# Swaps in a minibinder against GrpB

The target is the glutamate-rich protein GrpB from Rhizobium: MRIEIEQPRQSWVEDFAILKSAIMGAAPAGAYLHHIGSTAVPGLPAKNIVDIQLTVNDLADVDADAFEEAGFERRPIVIDHYPPELDLAEDDLRKAFYRSKGRPANLHIREKGRFNQRYSLLCRDFLRAHPIAASAYALIKQRLAQRFPDDVDSTTTSRIRCSTSSWTAPMSGQS

The starting minibinder is: MKTKETKELLKKKLEIRMRIIFHPAYGFIADELEENGGDDEEDLEKMKKIIKKEYKEVKKEFMQ

Modelled complex:
Amino acid sequence: MRIEIEQPRQSWVEDFAILKSAIMGAAPAGAYLHHIGSTAVPGLPAKNIVDIQLTVNDLADVDADAFEEAGFERRPIVIDHYPPELDLAEDDLRKAFYRSKGRPANLHIREKGRFNQRYSLLCRDFLRAHPIAASAYALIKQRLAQRFPDDVDSTTTSRIRCSTSSWTAPMSGQS
Amino acid sequence: MKTKETKELLKKKLEIRMRIIFHPAYGFIADELEENGGDDEEDLEKMKKIIKKEYKEVKKEFMQ
């Protein structure tokens, strides 16, 4: 199945607003919600799937049956992926992931204060503040989508989902 | 008009901003692979190299 990057849609903001009440009805006490990802950045091309973050105090408080009744399907992704050079503890990567059965949406449930929870908001705010970088990010995604799955097909293990190692960004050694 | 030092500063600022977008691009592809099979995305070194290549090409386009 190919990844399709589409031009911005007004419906993305509306879909977030509609889905918010269903999500909050299933959410544990003290949880709060953000529109994240490329669909939360005005003018940014993206997949036609709204990314939503629910911040909870503890992932163990998530009632999976409540989210199923609210129209969300639990997905097998349970950890965020970052380049291996980041030295991140497993607790900073854990999440619950659901996909909406109706309006296209990904629901990421992350613990308050963990790296992955803070990082999603920092990335969104960065892209909102830096239109040139946002455009470059959209173009990178479009080119990567054209290569998927042909150029990223591999036989290597998935152990990176369970552990990471510290490493600087790819621009180290600027020569 | 002297602009060589100003051009160097602007390039440095843009390069830092371009570095920041590498990590979400990595997560974008890793999530898509896991959703579509999971077991075929075991070589993060290969995936990182592909993302670096596209990042470098796009960076050149935006930095001229």

All structures and outcomes here are predicted by computation, and none has been checked in the laboratory.

## Glu15Leu, Glu34Arg and Glu54Leu

With the starting design as the template, meaning the best design so far, what does replacing these glutamates do?

The mutant ranks lower. In the template's first helix, Glu15 has no steady partner, while Glu34 packs against the target's Ile77 and hydrogen-bonds to its His81. Glu54, in the second helix, forms a salt bridge with the target's Arg147, which leucine cannot do. Losing these polar partnerships may matter, but the mutant has no reliable pose to confirm it.

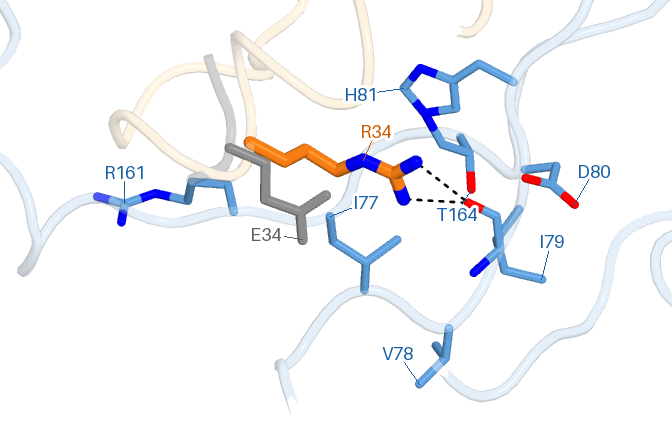
Glu34Arg with target Ile77, His81 and Arg161; close-ups show old side chains in gray, new ones in orange and target residues in blue. Throughout, dashed lines are the polar contacts of just the one model drawn; the discussion ignores those that don't recur across predictions.

## Pro24Lys, Asp31Asn and Glu42Leu

How does this trio compare with the template?

Predicted affinity is about the same, so the template stays. In the first helix, Lys24 keeps proline's packing against the target's Cys123 and Tyr137, probably through its long hydrocarbon stem, but loses a backbone hydrogen bond to Tyr137. Binder residue 31 only grazes GrpB and residue 42 makes no lasting contact, before or after.

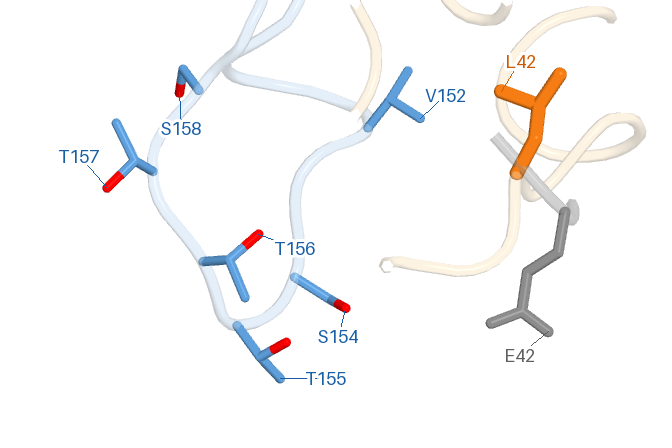
Glu42Leu with target Val152 and Ser154 through Ser158.

## Asn36Ser and Val58Ile

What comes of these two conservative swaps?

They give a predicted loss. The template's Asn36 rests on the target's Phe148, and Val58, in the second helix, nestles among the target's Ala136, Leu139, Ile140 and Arg143. Isoleucine's extra carbon might crowd that site, though the mutant's placement is uncertain and neither swap is isolated.

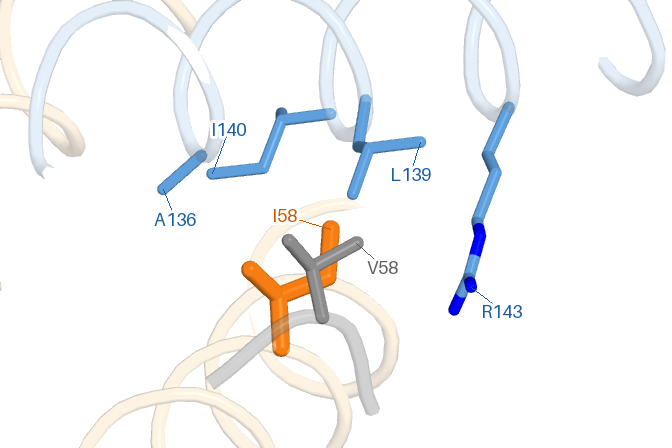
Val58Ile with target Ala136, Leu139, Ile140 and Arg143.

## Leu44Trp, Val58Met and Glu61Trp

How does the second helix fare with larger side chains?

This mutant is a poorer predicted binder. The template's Leu44 has no regular partner, but Val58 is already well surrounded, and Glu61 forms a salt bridge with the target's Arg143. Tryptophan removes that charge pairing, and methionine may fit less neatly than valine. Without a dependable pose, both explanations are tentative.

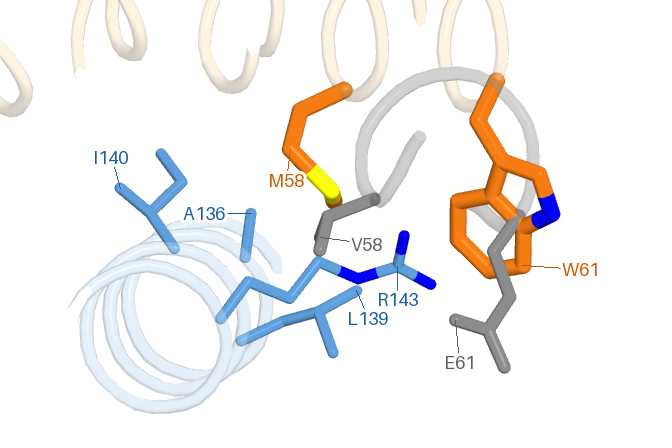
Val58Met and Glu61Trp with target Ala136, Leu139, Ile140 and Arg143.

## Glu35Ser and Gly38Leu

What happens when the end of the first helix and the following loop change together?

Predicted affinity is lower. The template's Glu35 forms salt bridges with the target's Arg75 and Arg99 and packs against its Ile77; short, neutral serine cannot replace those bridges. Gly38 has no steady contact, and what leucine does there is unclear because the mutant cannot be placed with confidence.

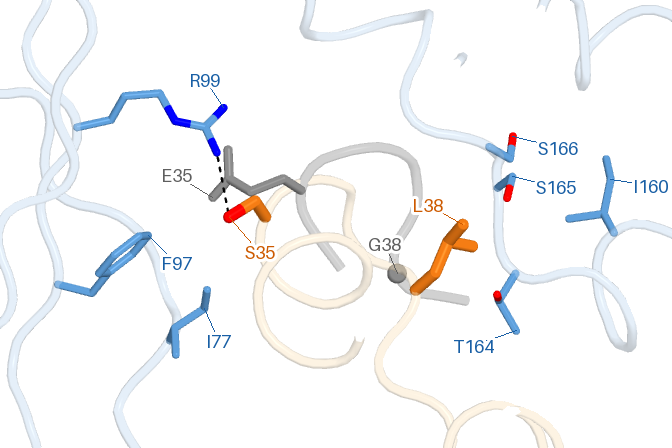
Glu35Ser and Gly38Leu with target Ile77, Phe97, Arg99 and Ile160.

## Arg19Tyr and Asp40Val

Where does trading these charged residues for uncharged ones leave the design?

It ranks lower. Neither the binder's Arg19, in the first helix, nor its Asp40, in the loop, consistently touches GrpB, and the mutant finds no convincing pose. The contacts do not explain the loss.

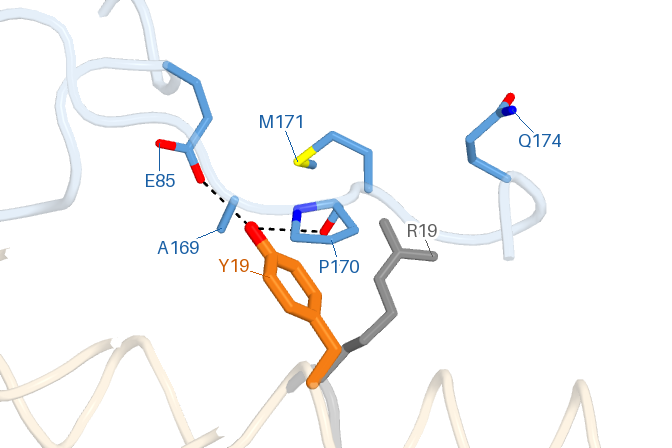
Arg19Tyr with target Glu85, Pro170, Met171 and Gln174.

## Pro24Ala, Asp43Glu and Phe62Trp

What is the effect of these swaps across both helices?

The result is a predicted loss, with no trustworthy pose. In the template, Pro24 meets the target's Cys123 and Tyr137, Asp43 its Thr156, and Phe62 its Ile132, Ser135 and Ala136. Alanine offers less surface for packing, while tryptophan may be too broad for phenylalanine's place, but the cause remains open.

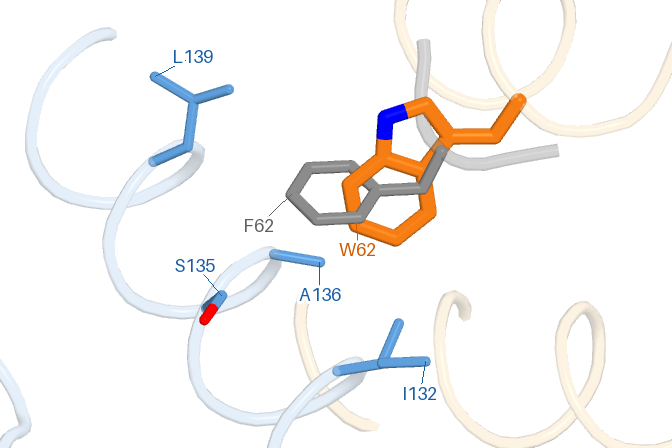
Phe62Trp, with the mutant laid onto the template's pose, beside target Ile132, Ser135, Ala136 and Leu139.

## Arg19Met, Glu32Leu and Glu41Gln

How does the binder respond to giving up these charges?

It becomes a poorer predicted binder. The template's Glu32 packs against the target's Ile3 and Phe148 and forms a salt bridge with its Lys47, while Glu41 pairs with the target's Arg161. Arg19 has no steady partner. Neutral replacements cannot keep either bridge, a plausible cost, although the mutant's pose is unresolved.

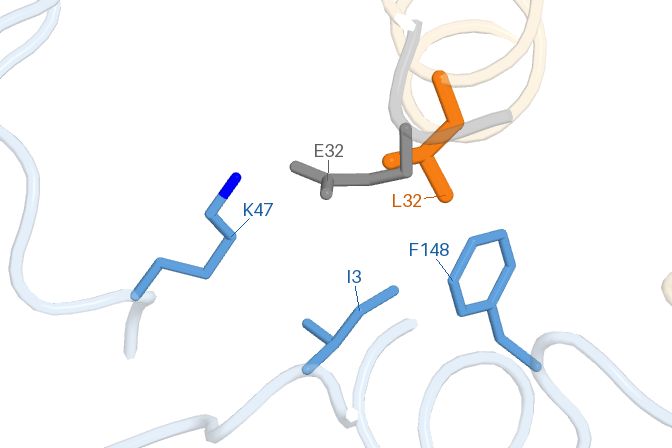
Glu32Leu, with the mutant laid onto the template's pose, beside target Ile3, Lys47 and Phe148.

## Gly27Ile and Asn36Ser

What does this pair in the first helix do?

It brings a large predicted gain, and the mutant becomes the template. Gly27 only brushes the target's His81, whereas Ile27 packs against the target's Tyr82 and Tyr119. Ser36 retains little of asparagine's contact with the target's Phe148, and the binder's Tyr26 and Ala30 stop packing on the target's His81.

A hydrophobic side chain against aromatic rings, where glycine offers none, is the likeliest source of the gain. Asn36Ser also appears in an earlier losing mutant, which supports that reading, but Gly27Ile is not tried alone.

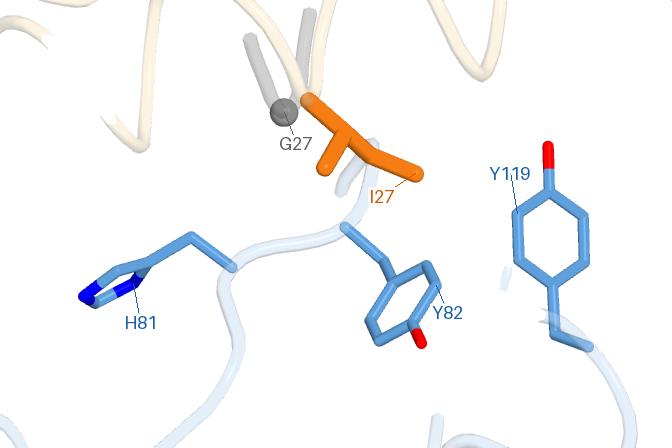
Gly27Ile with target His81, Tyr82 and Tyr119.

## His23Lys and Phe28Asp

What follows when two ring side chains in the first helix become charged ones?

Predicted affinity is far lower. The template's His23 lies against the target's Pro83, and Phe28 spans the target's Ile3, Ile5, Lys47, Lys141 and Leu144. Despite the nearby lysines, small, charged aspartate probably cannot replace a ring that covers so much nonpolar surface. No reliable pose emerges, and His23Lys may share responsibility.

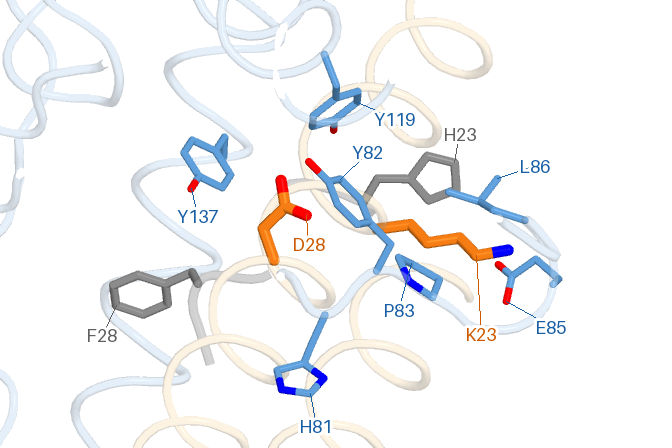
Phe28Asp and His23Lys, with the mutant laid onto the template's pose, beside target His81, Tyr82, Pro83, Tyr119 and Tyr137.

## Leu10Ile, Pro24Met and Gly38Ile

How does this set of hydrophobic replacements rank?

It ranks higher, and all three swaps enter the template. Met24 gives up proline's backbone hydrogen bond but keeps the target's Cys123 and Tyr137 and also reaches its Phe126 and Leu127. Ile38 skims the target's Pro149 and Val152, and residue 10 stays out of contact. Nearby, the binder's His23 gains a hydrogen bond to the target's Glu85.

A long, nonpolar side chain seems to suit position 24: lysine reaches no new partners in an evenly ranked mutant, and alanine belongs to a losing one. Each comes with other swaps, so this is an inference.

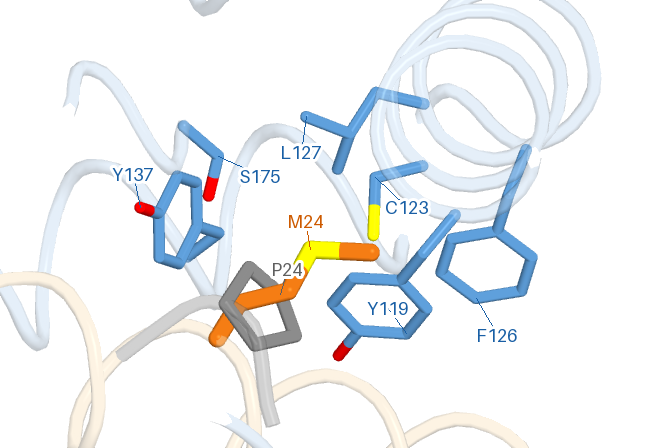
Pro24Met with target Cys123, Phe126, Leu127 and Tyr137.

## Phe22Met, Glu35Tyr and Lys48Ile

How do these swaps fare on the updated template?

They produce a predicted loss. Tyr35 packs against the target's Ile77 and Phe97 but forfeits glutamate's salt bridge to the target's Arg99. The binder's Phe22 and Lys48 both touch the target's Pro84, the former only lightly, and neither replacement does. His23 also leaves that proline. The added aromatic packing apparently fails to repay these losses.

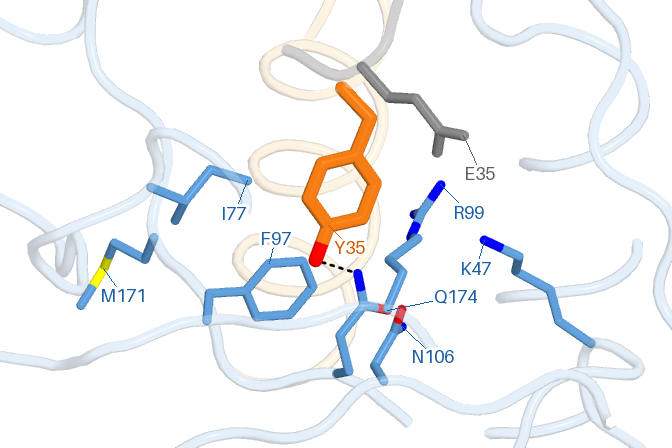
Glu35Tyr with target Ile77, Phe97 and Arg99.

## Arg17Tyr, Asp39Lys and Ile50Lys

What happens with one swap in each helix and one in the loop?

The mutant ranks lower, and its pose shifts. Tyr17 preserves packing on the target's Phe126 and His130 and adds a hydrogen bond to the latter. However, Lys39 loses aspartate's backbone hydrogen bond to the target's Arg161, and Lys50 keeps the target's Phe148 but leaves its Arg147. Positive charges near these arginines may be unfavorable.

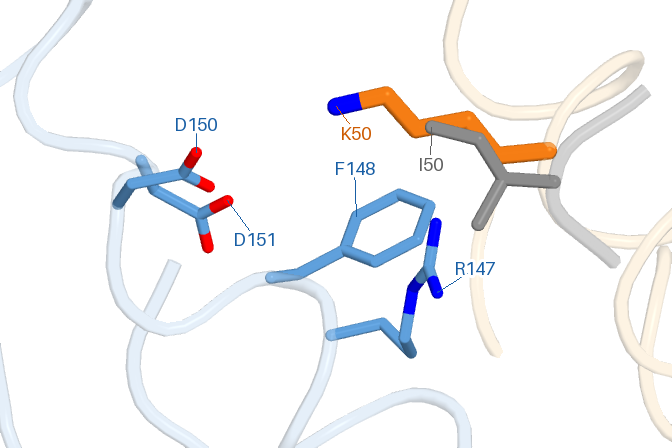
Ile50Lys with target Arg147, Phe148, Asp150 and Asp151.

## Lys46Asn and Ile51Met

What does this pair in the second helix change?

The mutant is a better predicted binder and takes over as the template. Lys46 has no steady partner, whereas Asn46 hydrogen-bonds to the backbone of the target's Val152. Met51 keeps isoleucine's contact with the target's Leu144 but loses its Phe148, which the binder's Ile38 now packs against. Asparagine's short amide suits a backbone partner and may contribute, though the repacking could matter too.

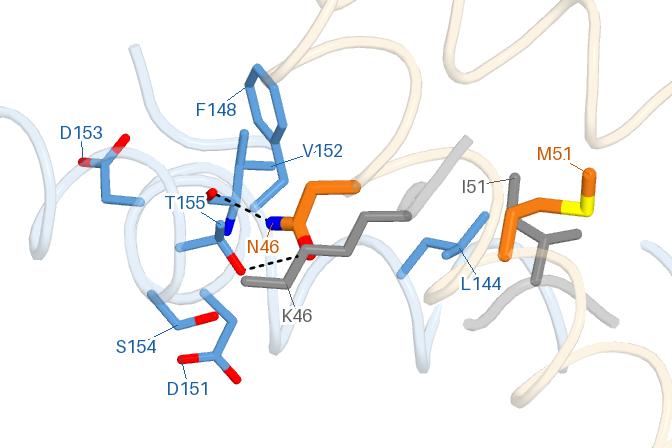
Lys46Asn and Ile51Met with target Leu144, Phe148 and Val152.

## Ile20Ala and Glu35Ala

What does trimming these first-helix residues to alanine do?

Predicted affinity is lower. Ala20 still touches the target's Phe126, though with a smaller side chain. In this template Glu35 only grazes the target's Ile77, Phe97 and Arg99, and Ala35 loses even that. The binder's His23 also slips off the target's Pro84. Thinner packing is a possible cause, but the contacts give no clear answer.

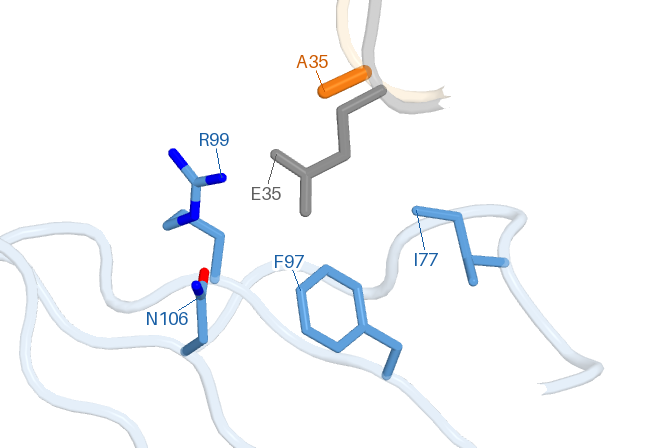
Glu35Ala with target Ile77, Phe97 and Arg99.

## Arg19Met and Gly37Tyr

How does the design fare with methionine in the first helix and tyrosine in the loop?

The predicted loss is large. Residue 19 stays out of contact, while Tyr37, unlike glycine, hydrogen-bonds to the target's Arg75 and packs on its Pro76 and Ile160. Meanwhile, the binder's His23, Ile27 and Ile38 lose the target's Pro84, His81 and Phe148, respectively, although Tyr26 and Ile29 gain packing.

The loop may need glycine's flexibility. Alternatively, Arg19 may matter indirectly, since every mutant replacing it ranks lower. The contacts alone do not explain the size of the drop.

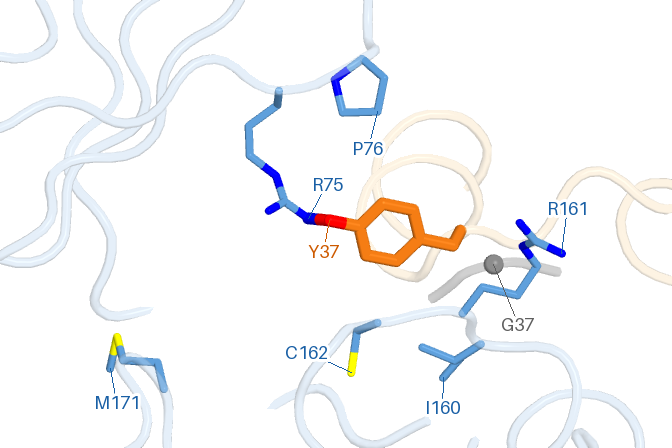
Gly37Tyr with target Arg75, Pro76, Ile160 and Arg161.

## The resulting design

The best design carries Leu10Ile, Pro24Met, Gly27Ile, Asn36Ser, Gly38Ile, Lys46Asn and Ile51Met. It ranks far higher than the start, and its interface is predicted with confidence.

Its sequence is: MKTKETKELIKKKLEIRMRIIFHMAYIFIADELEESGIDDEEDLENMKKIMKKEYKEVKKEFMQ

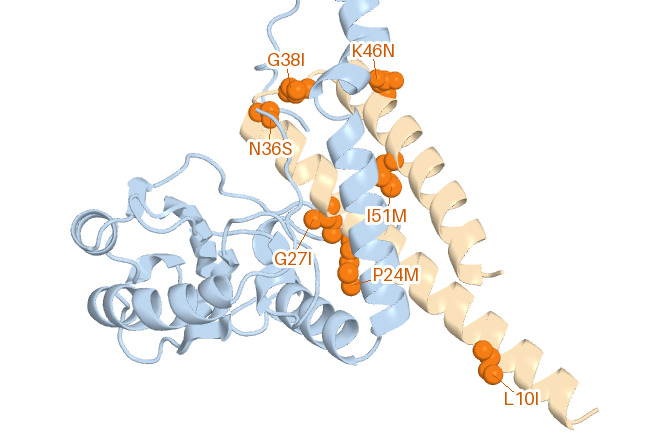
The whole final complex, with the target in pale blue, the binder in pale orange and side chains that differ from the start as orange spheres.

## What GrpB wants from a binder

The predictions favor hydrophobic packing along the binder's first helix: Ile20 and Ile21 against the target's Phe126, a long side chain such as Met24 among its Cys123, Leu127 and Tyr137, Ile27 against its Tyr82 and Tyr119, and aromatic Phe28 over its Ile3 and Leu144. In the second helix, Met51, compact Val58 and Phe62 cover the target helix running from Ile132 to Leu144.

They also favor matched polar groups. The binder's Glu32, Glu54 and Glu61 pair with the target's Lys47, Arg147 and Arg143, respectively. Its His23, Glu34 and Asn46 hydrogen-bond to the target's Glu85, His81 and Val152 backbone.

The predictions argue against neutralizing those glutamates, putting a charge at binder position 28 or 50, enlarging Val58 or Gly37, and replacing Arg19 or Glu35. Because every mutant combines swaps, these preferences describe combinations more securely than single residues.